The binder covers a surface of a WD40 repeat domain-containing protein from Micromonospora made up of the strands near the start of the target's chain and the loops around them. The strands offer backbone for hydrogen bonding, with nonpolar side chains close by.

Target sequence: DGTTLLVTAGGDRVVRLWDPDSLQPAGELHGHTSRIYAVGTWSRPGGTTMLVSAGYDRIVRLWDPDSLQPAGELHGHTSAINAVGTWSRPDGTTLLVTAGDDRVVRLWDPDSLQPAGELHGHTSRINAVGTWSRPDGTTLLVTAGDDACVLTWKTTCNER

Starting design, a 63-residue minibinder: QYEERRILLWTRDGKQYNIKLFLEGEVWDVFIKREDGSLFKAMRLSKDFSMQEKIAEVKKAIQ

Predicted starting complex, target first:
């Protein structure tokens, strides 16, 4: 009803778009060479939003949702990428967050598309990324994996 | 057989839902998550549901 973007992904290595009203295929985004484990969106300065996909081929792929064209690749992960998310800072910057089998949480800058940081502490694959907005106005990044550790912006695994 | 699927829904009012689907045995376990990663709803669907049917049930659950 109110859906403007409908995207699926999985083992066929293709990000698929669907007409949100008819549910008919509306496009395919090709480039991944193996299974896709994560999809999301990433808002950039100036109000544009990119589609994000990642998976077994270790590459974060960015796509323009209006033109359906490739918009970039983010390299650095050394194994499968299982989760993508975003983390908004008080200055209005929204970092892309990626995590997976290499046990490293990677942060990416929305302006430069360059690495903005790495969070270490997980001893096993990372499966999920999210955020927690605390009553004091801070927003913590939350990551979880097979080691059951939770990482926060300011601390290592031993505090969560 | 084991399979995984992902669905991304971006509504007109700007809300995003990220859905993870896992097939083990006879059912898809479906987890509908809000943009912040929090769980909105979980449900099960028959292994025989098409992608269009999975999408329709997810849209219904979000409404």
């Amino acid at each position: 009803d109110g859906t403007t973007l409908l995207v699926t992904a999985g083992g066929d290595r293709v990000v698929r778009l669907w007409d949100p009203d008819s549910l008919q295929p509306a496009g395919e985004l090709h480039g991944h060479t193996s299974r896709i484990y994560a999809v999301g969106t990433w808002s950039r300065p100036g109000g544009t939003t990119m589609l994000v996909s990642a998976g077994y081929d270790r590459i974060v792929r960015l796509w323009d949702p209006d033109s359906l064209q490739p918009a970039g690749e983010l390299h650095g992960h050394t194994s499968a990428i299982n989760a993508v998310g975003t983390w908004s800072r008080p200055d209005g910057t929204t970092l892309l967050v990626t995590a997976g089998d290499d046990r490293v949480v990677r942060l990416w800058d929305p302006d430069s598309l360059q690495p903005a940081g790495e969070l270490h502490g997980h001893t096993s694959r990372i499966n999920a990324v999210g955020t927690w907005s605390r009553p004091d106005g801070t927003t913590l990044l939350v990551t979880a994996g097979d080691d059951a550790c939770v990482l926060t912006w300011k601390t290592t695994c031993n505090e969560r | 057989q084991y399979e995984e699927r992902r669905i991304l829904l971006w509504t007109r009012d700007g809300k995003q839902y990220n859905i993870k689907l896992f097939l083990e045995g006879e059912v898809w376990d479906v987890f509908i998550k809000r943009e912040d990663g929090s769980l909105f709803k979980a449900m099960r669907l028959s292994k025989d549901f098409s992608m269009q049917e999975k999408i329709a049930e997810v849209k219904k659950a979000i409404q």

Nothing here is measured in a lab: every structure and every outcome is a computed prediction.

At the start, the binder's first strand pairs with the target's backbone from T4 to A9, while its helix lies against target L6, T8, W18 and L23. Swaps always refer to binder residues.

## Variant 1: T11I/E35K

Binder T11, in the first strand, only grazes target G2, T3 and T4, and loop residue E35 brushes target T86. Together the swaps are predicted to improve binding, and this becomes the running best.

The strand slides by one residue. Binder I11 takes over from W10 in pairing with the backbone of target T4 and L5, and binder I7 replaces R6 opposite target A9. Isoleucine's nonpolar contact with L5 may favor this register. K35 stays peripheral, though neither swap is tested alone.

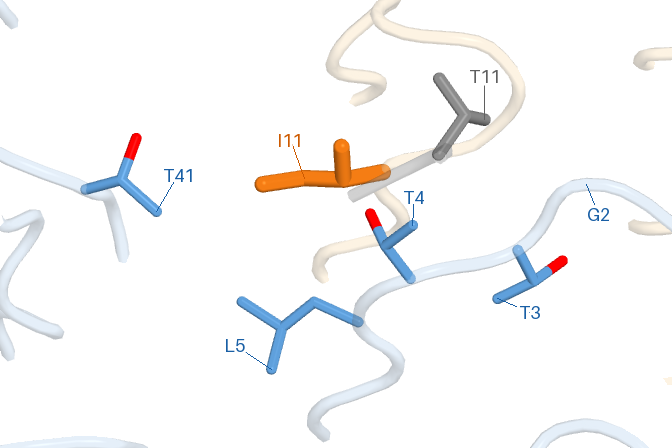
T11I near target T3, T4 and L5, with the old side chain gray, the new one orange and target residues blue. In every panel, a dashed line is a polar contact in that particular model; the text counts only contacts that most of the models share.

## Variant 2: I7W/Q52E

Binder I7 bonds to the backbone of target A9 and rests against Y37 and V39, while helix residue Q52 skims target W18 and L23. The variant ranks far worse.

W7 meets target T8 but loses isoleucine's contacts, including the backbone bond, and E52 touches target L23. Tryptophan may be too bulky here, although the new charge could share the blame.

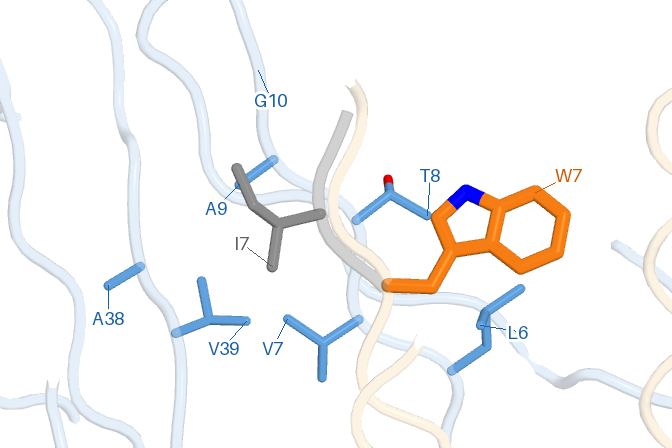
I7W beside target T8, A9 and V39.

## Variant 3: I11L

Binder I11 pairs with target T4 and L5 and leans on L5. With leucine, computed binding goes down.

L11 keeps the L5 contacts but loses the bond to T4, and binder W10 lets go of target T3. Isoleucine branches next to the backbone, which suits strands and may hold this stretch in place better.

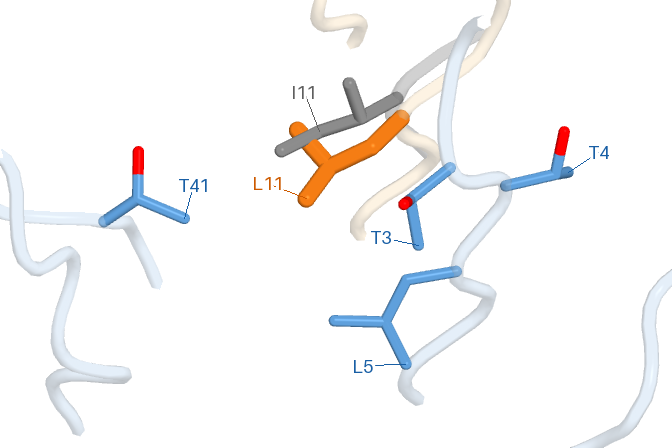
I11L next to target T4 and L5.

## Variant 4: R12S

Binder R12, late in the first strand, hydrogen-bonds to the backbone of target D1 and lies along T3. The swap is predicted to impair binding.

S12 makes only glancing contact with target T4. Serine is probably too short to replace what arginine reaches, and small gains by binder I7 and I11 do not compensate.

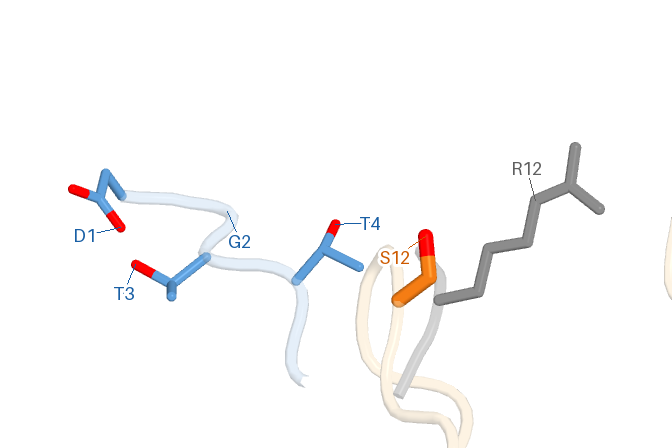
R12S with target D1, T3 and T4.

## Variant 5: W10S/R12Q

Binder W10 hydrogen-bonds to target T3 and covers T3 and L6, while R12 reaches target D1 and T3. This variant is expected to be a much weaker binder.

The strand slips back to its starting register, with S10 pairing with target T4 and L5, and Q12 with G2. Losing the large ring over L6 is a plausible cause, but the swaps are not separated.

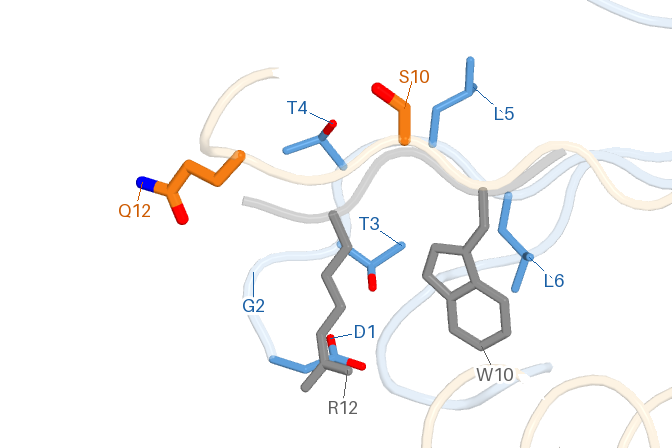
W10S and R12Q near target G2, T3, T4, L5 and L6.

## Variant 6: L9Q/D36Y/Q52I

Binder L9 pairs with target V7 and sets its side chain against V39 and G40. Loop residue D36 makes a backbone bond with target T131, and Q52 lightly touches target W18 and L23. Computed binding drops sharply.

No reliable bound arrangement emerges, so there are no new contacts to read. A polar glutamine in leucine's nonpolar site is one suspect among the three swaps.

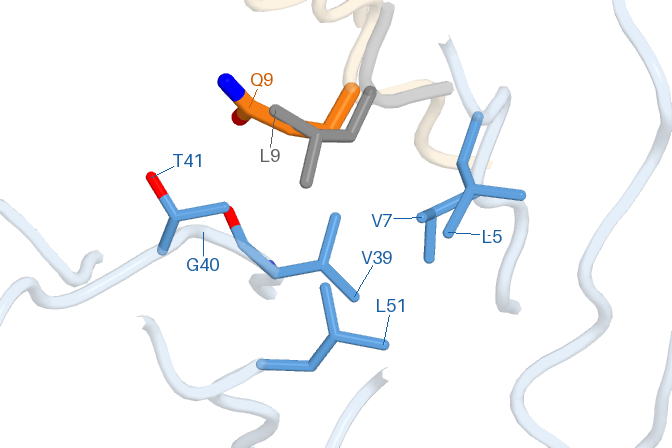
L9Q with target V7, V39 and G40.

## Variant 7: L9S/I11V/I55F

Binder L9 and I11 hold the strand against target V39, G40 and L5, and helix residue I55 contacts target W18 and L23. The combination ranks far below the running best.

The prediction cannot place the binder with confidence. Shrinking both strand residues probably removes nonpolar contact, and phenylalanine might crowd the helix face.

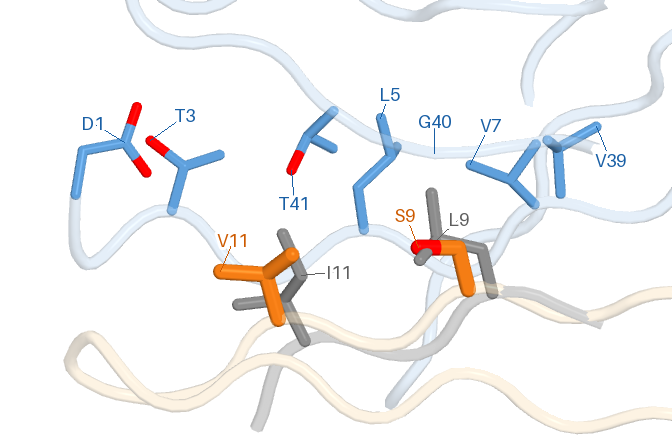
L9S and I11V among target L5, V7, V39 and G40.

## Variant 8: L8I

Binder L8, midway along the first strand, touches target L6 and T8. Computed binding goes up with isoleucine, which is carried forward in the new running best.

I8 keeps only the T8 contact, while binder I55 now reaches that same target residue. The branched side chain may steady the strand and let the helix settle closer.

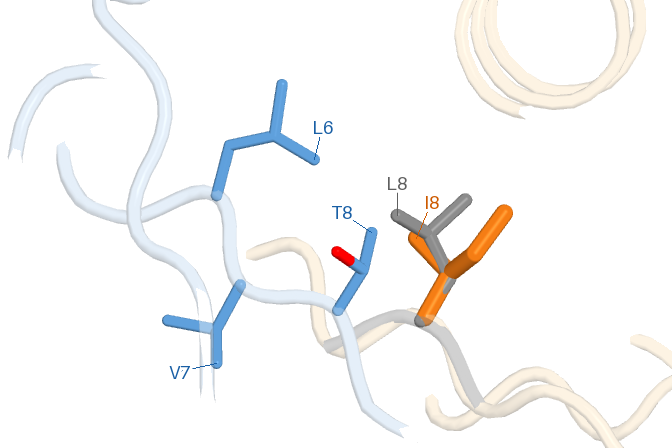
L8I beside target L6 and T8.

## Variant 9: R12E/Q16G/K59L

Binder R12 contacts target D1 and T3, Q16 in the second strand hydrogen-bonds to target T41, and helix residue K59 forms a salt bridge with target D1. The variant ranks worse.

The strand shifts another step, putting binder I8 opposite target A9 and E12 against L5 and T41. G16 has no lasting contact, and L59 touches target L6. The altered register, the lost salt bridge or glycine's flexibility could each contribute.

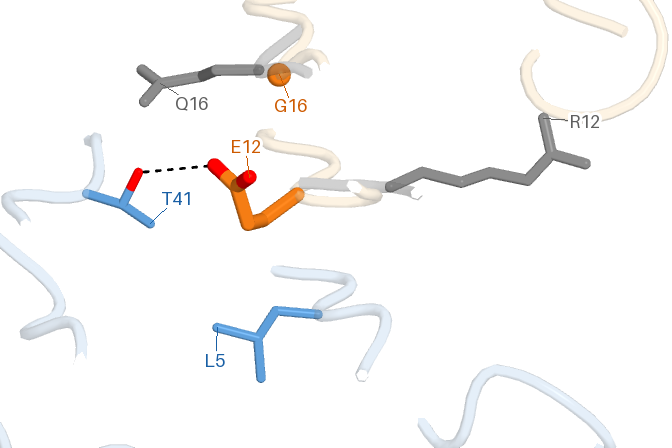
R12E and Q16G near target L5 and T41, with the old binder laid onto the new pose.

## Variant 10: R12Q/I55L/A56L

Binder R12 reaches target D1 and T3. On the helix, I55 meets target T8, W18 and L23, while A56 makes no consistent contact. The result is expected to be a stronger binder, and all three swaps enter the running best.

Q12 lies against target P20 and hydrogen-bonds to D21. L55 adds target L6, L56 reaches L23, and binder W10 trades target T3 for P20 and L23. Fuller burial of this nonpolar patch likely helps, though no single swap can take the credit.

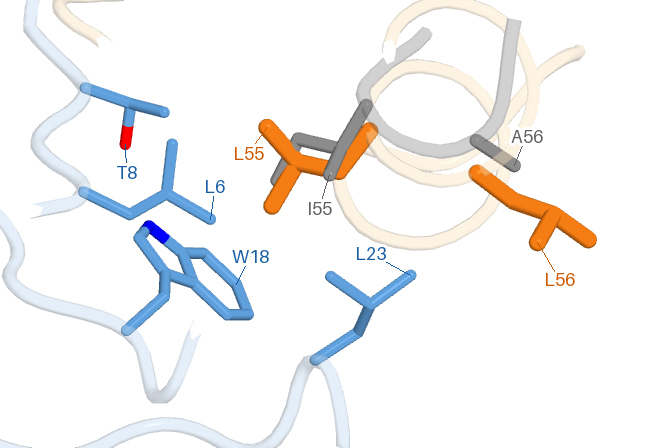
I55L and A56L with target L6, T8, W18 and L23.

## Variant 11: R5Y

Binder R5, early in the first strand, rests against target Y37. Tyrosine leaves computed binding about the same, so arginine stays.

Y5 spreads over target G10, G11, R35, I36 and Y37 and hydrogen-bonds to the backbone of I36. Meanwhile binder I11 loses its side-chain contact with target L5, which may offset the gain.

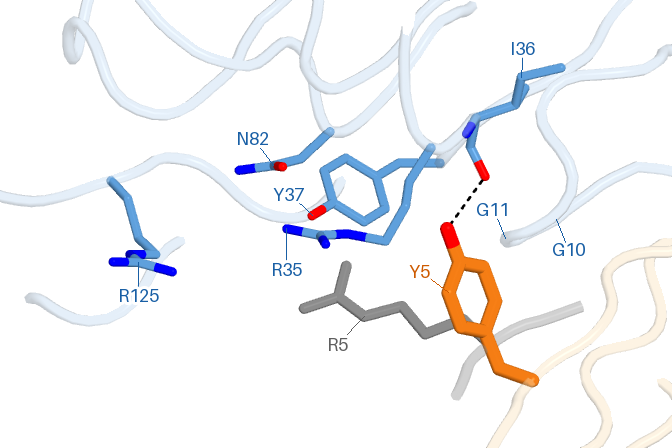
R5Y among target G10, G11, R35, I36 and Y37.

## Variant 12: K33Y/L39F/V58I

Binder K33 in the third strand, L39 in a loop and V58 in the helix all lack persistent contact with the target. The variant ranks about level with the running best and is not kept.

The new residues also stay clear of the target, which probably explains the indifference.

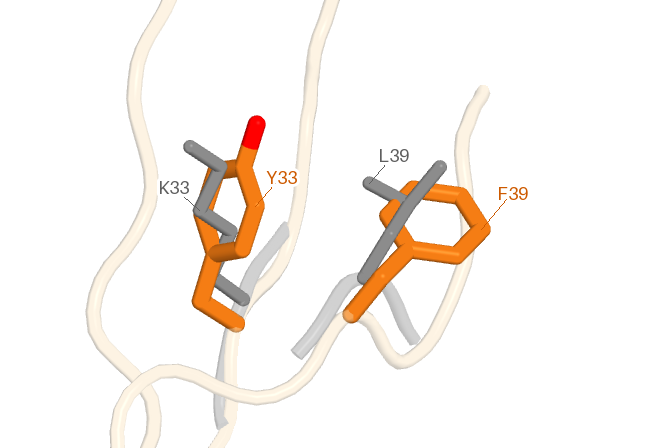
K33Y and L39F, with no target residue close enough to draw.

## Variant 13: L9S/W10Y/Q52S

Binder L9 sits against target V39 and G40, and W10 covers target L6, P20 and L23. Q52 lies on target W18 and bonds to the backbone of L23. These swaps are predicted to impair binding severely.

The model finds no dependable placement. Each swap shrinks an interface side chain. Every variant with a polar residue at binder position 9 has ended this way, suggesting a need for nonpolar bulk, though other swaps always accompany it.

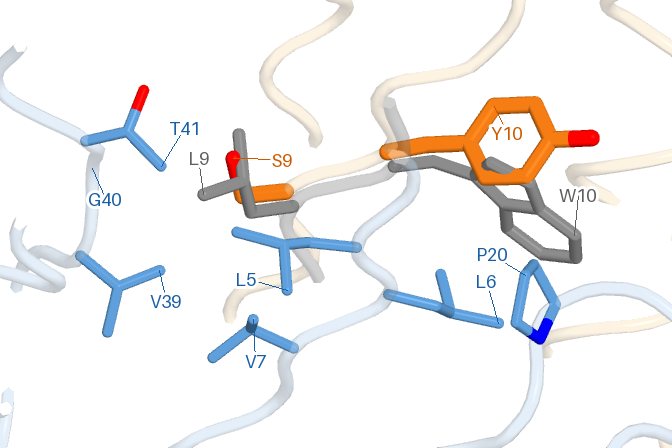
L9S and W10Y near target L6, P20, V39 and G40.

## Variant 14: L39F

Binder L39, which has no regular target partner, now changes alone. Predicted binding is essentially unchanged, and leucine remains.

F39 also makes no stable contact, so this loop position appears to contribute little to the interface.

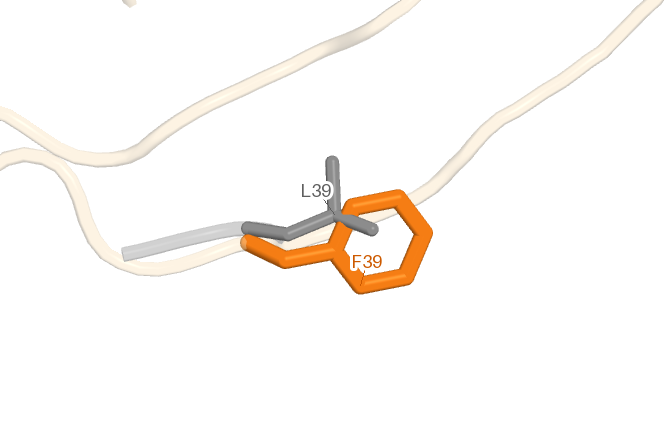
L39F, with no target residue near enough to be shown.

## Variant 15: R6V/D36N/R44T

Binder R6 grazes target A9, G10 and G11. In the running best, neither D36 nor fourth-strand R44 holds on to the target. The ranking hardly moves, and the swaps are dropped.

V6 brushes target A9, N36 makes a backbone bond with target T131, and T44 stays away. These positions seem too peripheral to matter much.

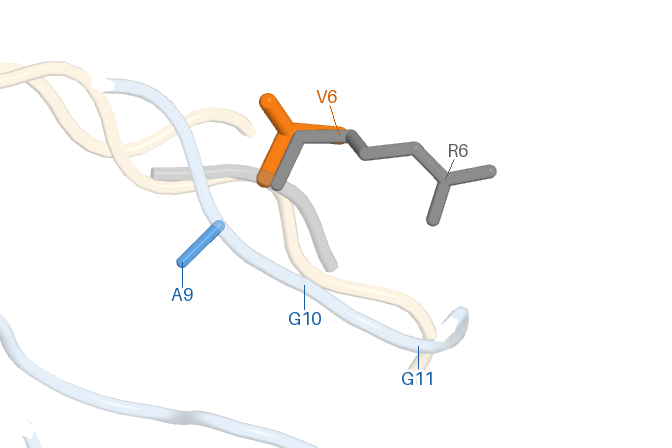
R6V beside target A9, G10 and G11.

## Variant 16: R5Y/S50T

Binder R5 leans on target Y37, and loop residue S50 has no settled contact. The pair is expected to bind about as well as the running best, which stands.

Y5 repeats its broad contact from target G10 to Y37, binder I11 again loosens from target L5, and T50 finds no partner. A longer set of contacts need not mean better predicted binding.

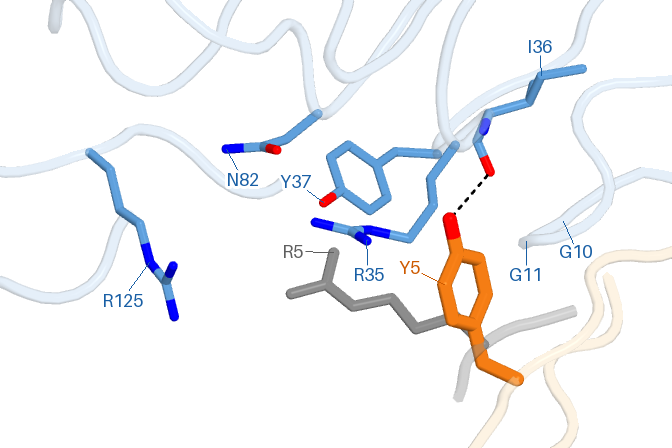
R5Y with target G10, G11, I36 and Y37.

## Variant 17: Q12E/Q52D/L55M

Binder Q12 touches target P20 and hydrogen-bonds to D21, Q52 engages target W18 and L23, and L55 spans target L6, T8, W18 and L23. Computed binding goes down.

E12 puts a negative charge near target D21, and the shorter D52 only skims its former partners. M55 keeps leucine's contacts, but binder M51 loses target W18 and binder W10 loses L23. Charge repulsion and a looser helix are both plausible causes.

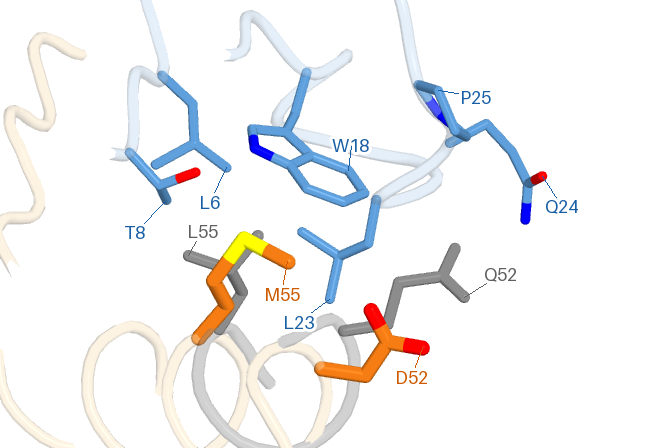
L55M and Q52D near target L6, T8, W18 and L23.

## Variant 18: I11W/Q12Y/M51V

Binder I11 pairs with target L5 and touches T3, Q12 meets target P20 and D21, and helix residue M51 lies against target T8 and W18. The variant ranks far worse.

No trustworthy complex is predicted. Adjacent aromatic rings may overcrowd the strand's end, and valine may be too short to replace methionine.

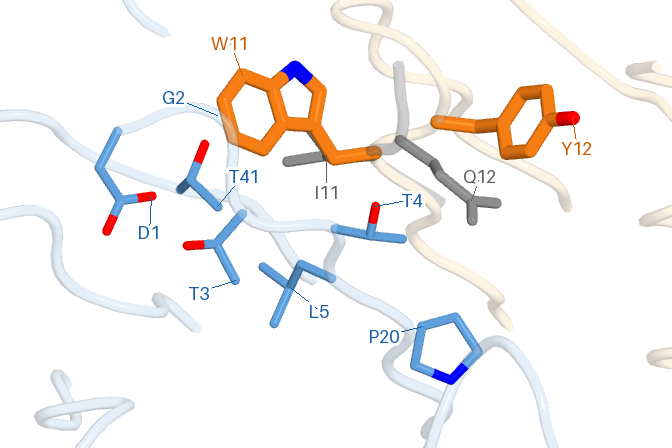
I11W and Q12Y near target T3, L5 and P20.

## What the predictions favor

The overall best is variant 10, which carries L8I/T11I/R12Q/E35K/I55L/A56L. It ranks far better than the starting design and has a confidently predicted interface.

Final sequence: QYEERRIILWIQDGKQYNIKLFLEGEVWDVFIKRKDGSLFKAMRLSKDFSMQEKLLEVKKAIQ

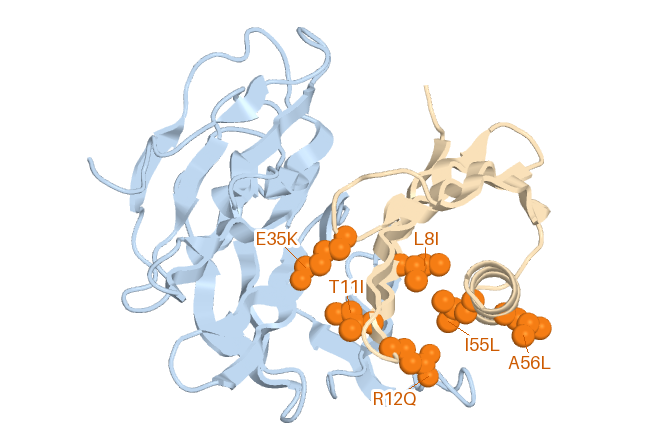
The whole final complex, with the target pale blue, the binder pale orange and side chains that differ from the start as orange spheres.

The predictions favor a nonpolar strand in which binder positions 7, 9 and 11 pair with the backbone of target A9, V7 and L5. Isoleucine outranks leucine at 8 and 11, the clearest preferences from single swaps. Evidence from combined swaps supports isoleucine at 7, leucine at 9 against target V39 and G40, and tryptophan at 10 over target L6, P20 and L23.

The helix supplies the other main contact, with binder M51, L55 and L56 covering the patch formed by target L6, T8, W18 and L23. Around it, polar side chains with some reach supply hydrogen bonds: binder Q12 to target D21, Q52 to the backbone of L23, and K59 to the backbone of P20 and D21.

Swaps to avoid, judged mostly in combination, are polar residues at binder positions 9 and 10, tryptophan at 7 or 11, serine at 12, and acidic residues at 12 or 52. Extra bulk at binder position 5 or away from the interface brings no predicted gain.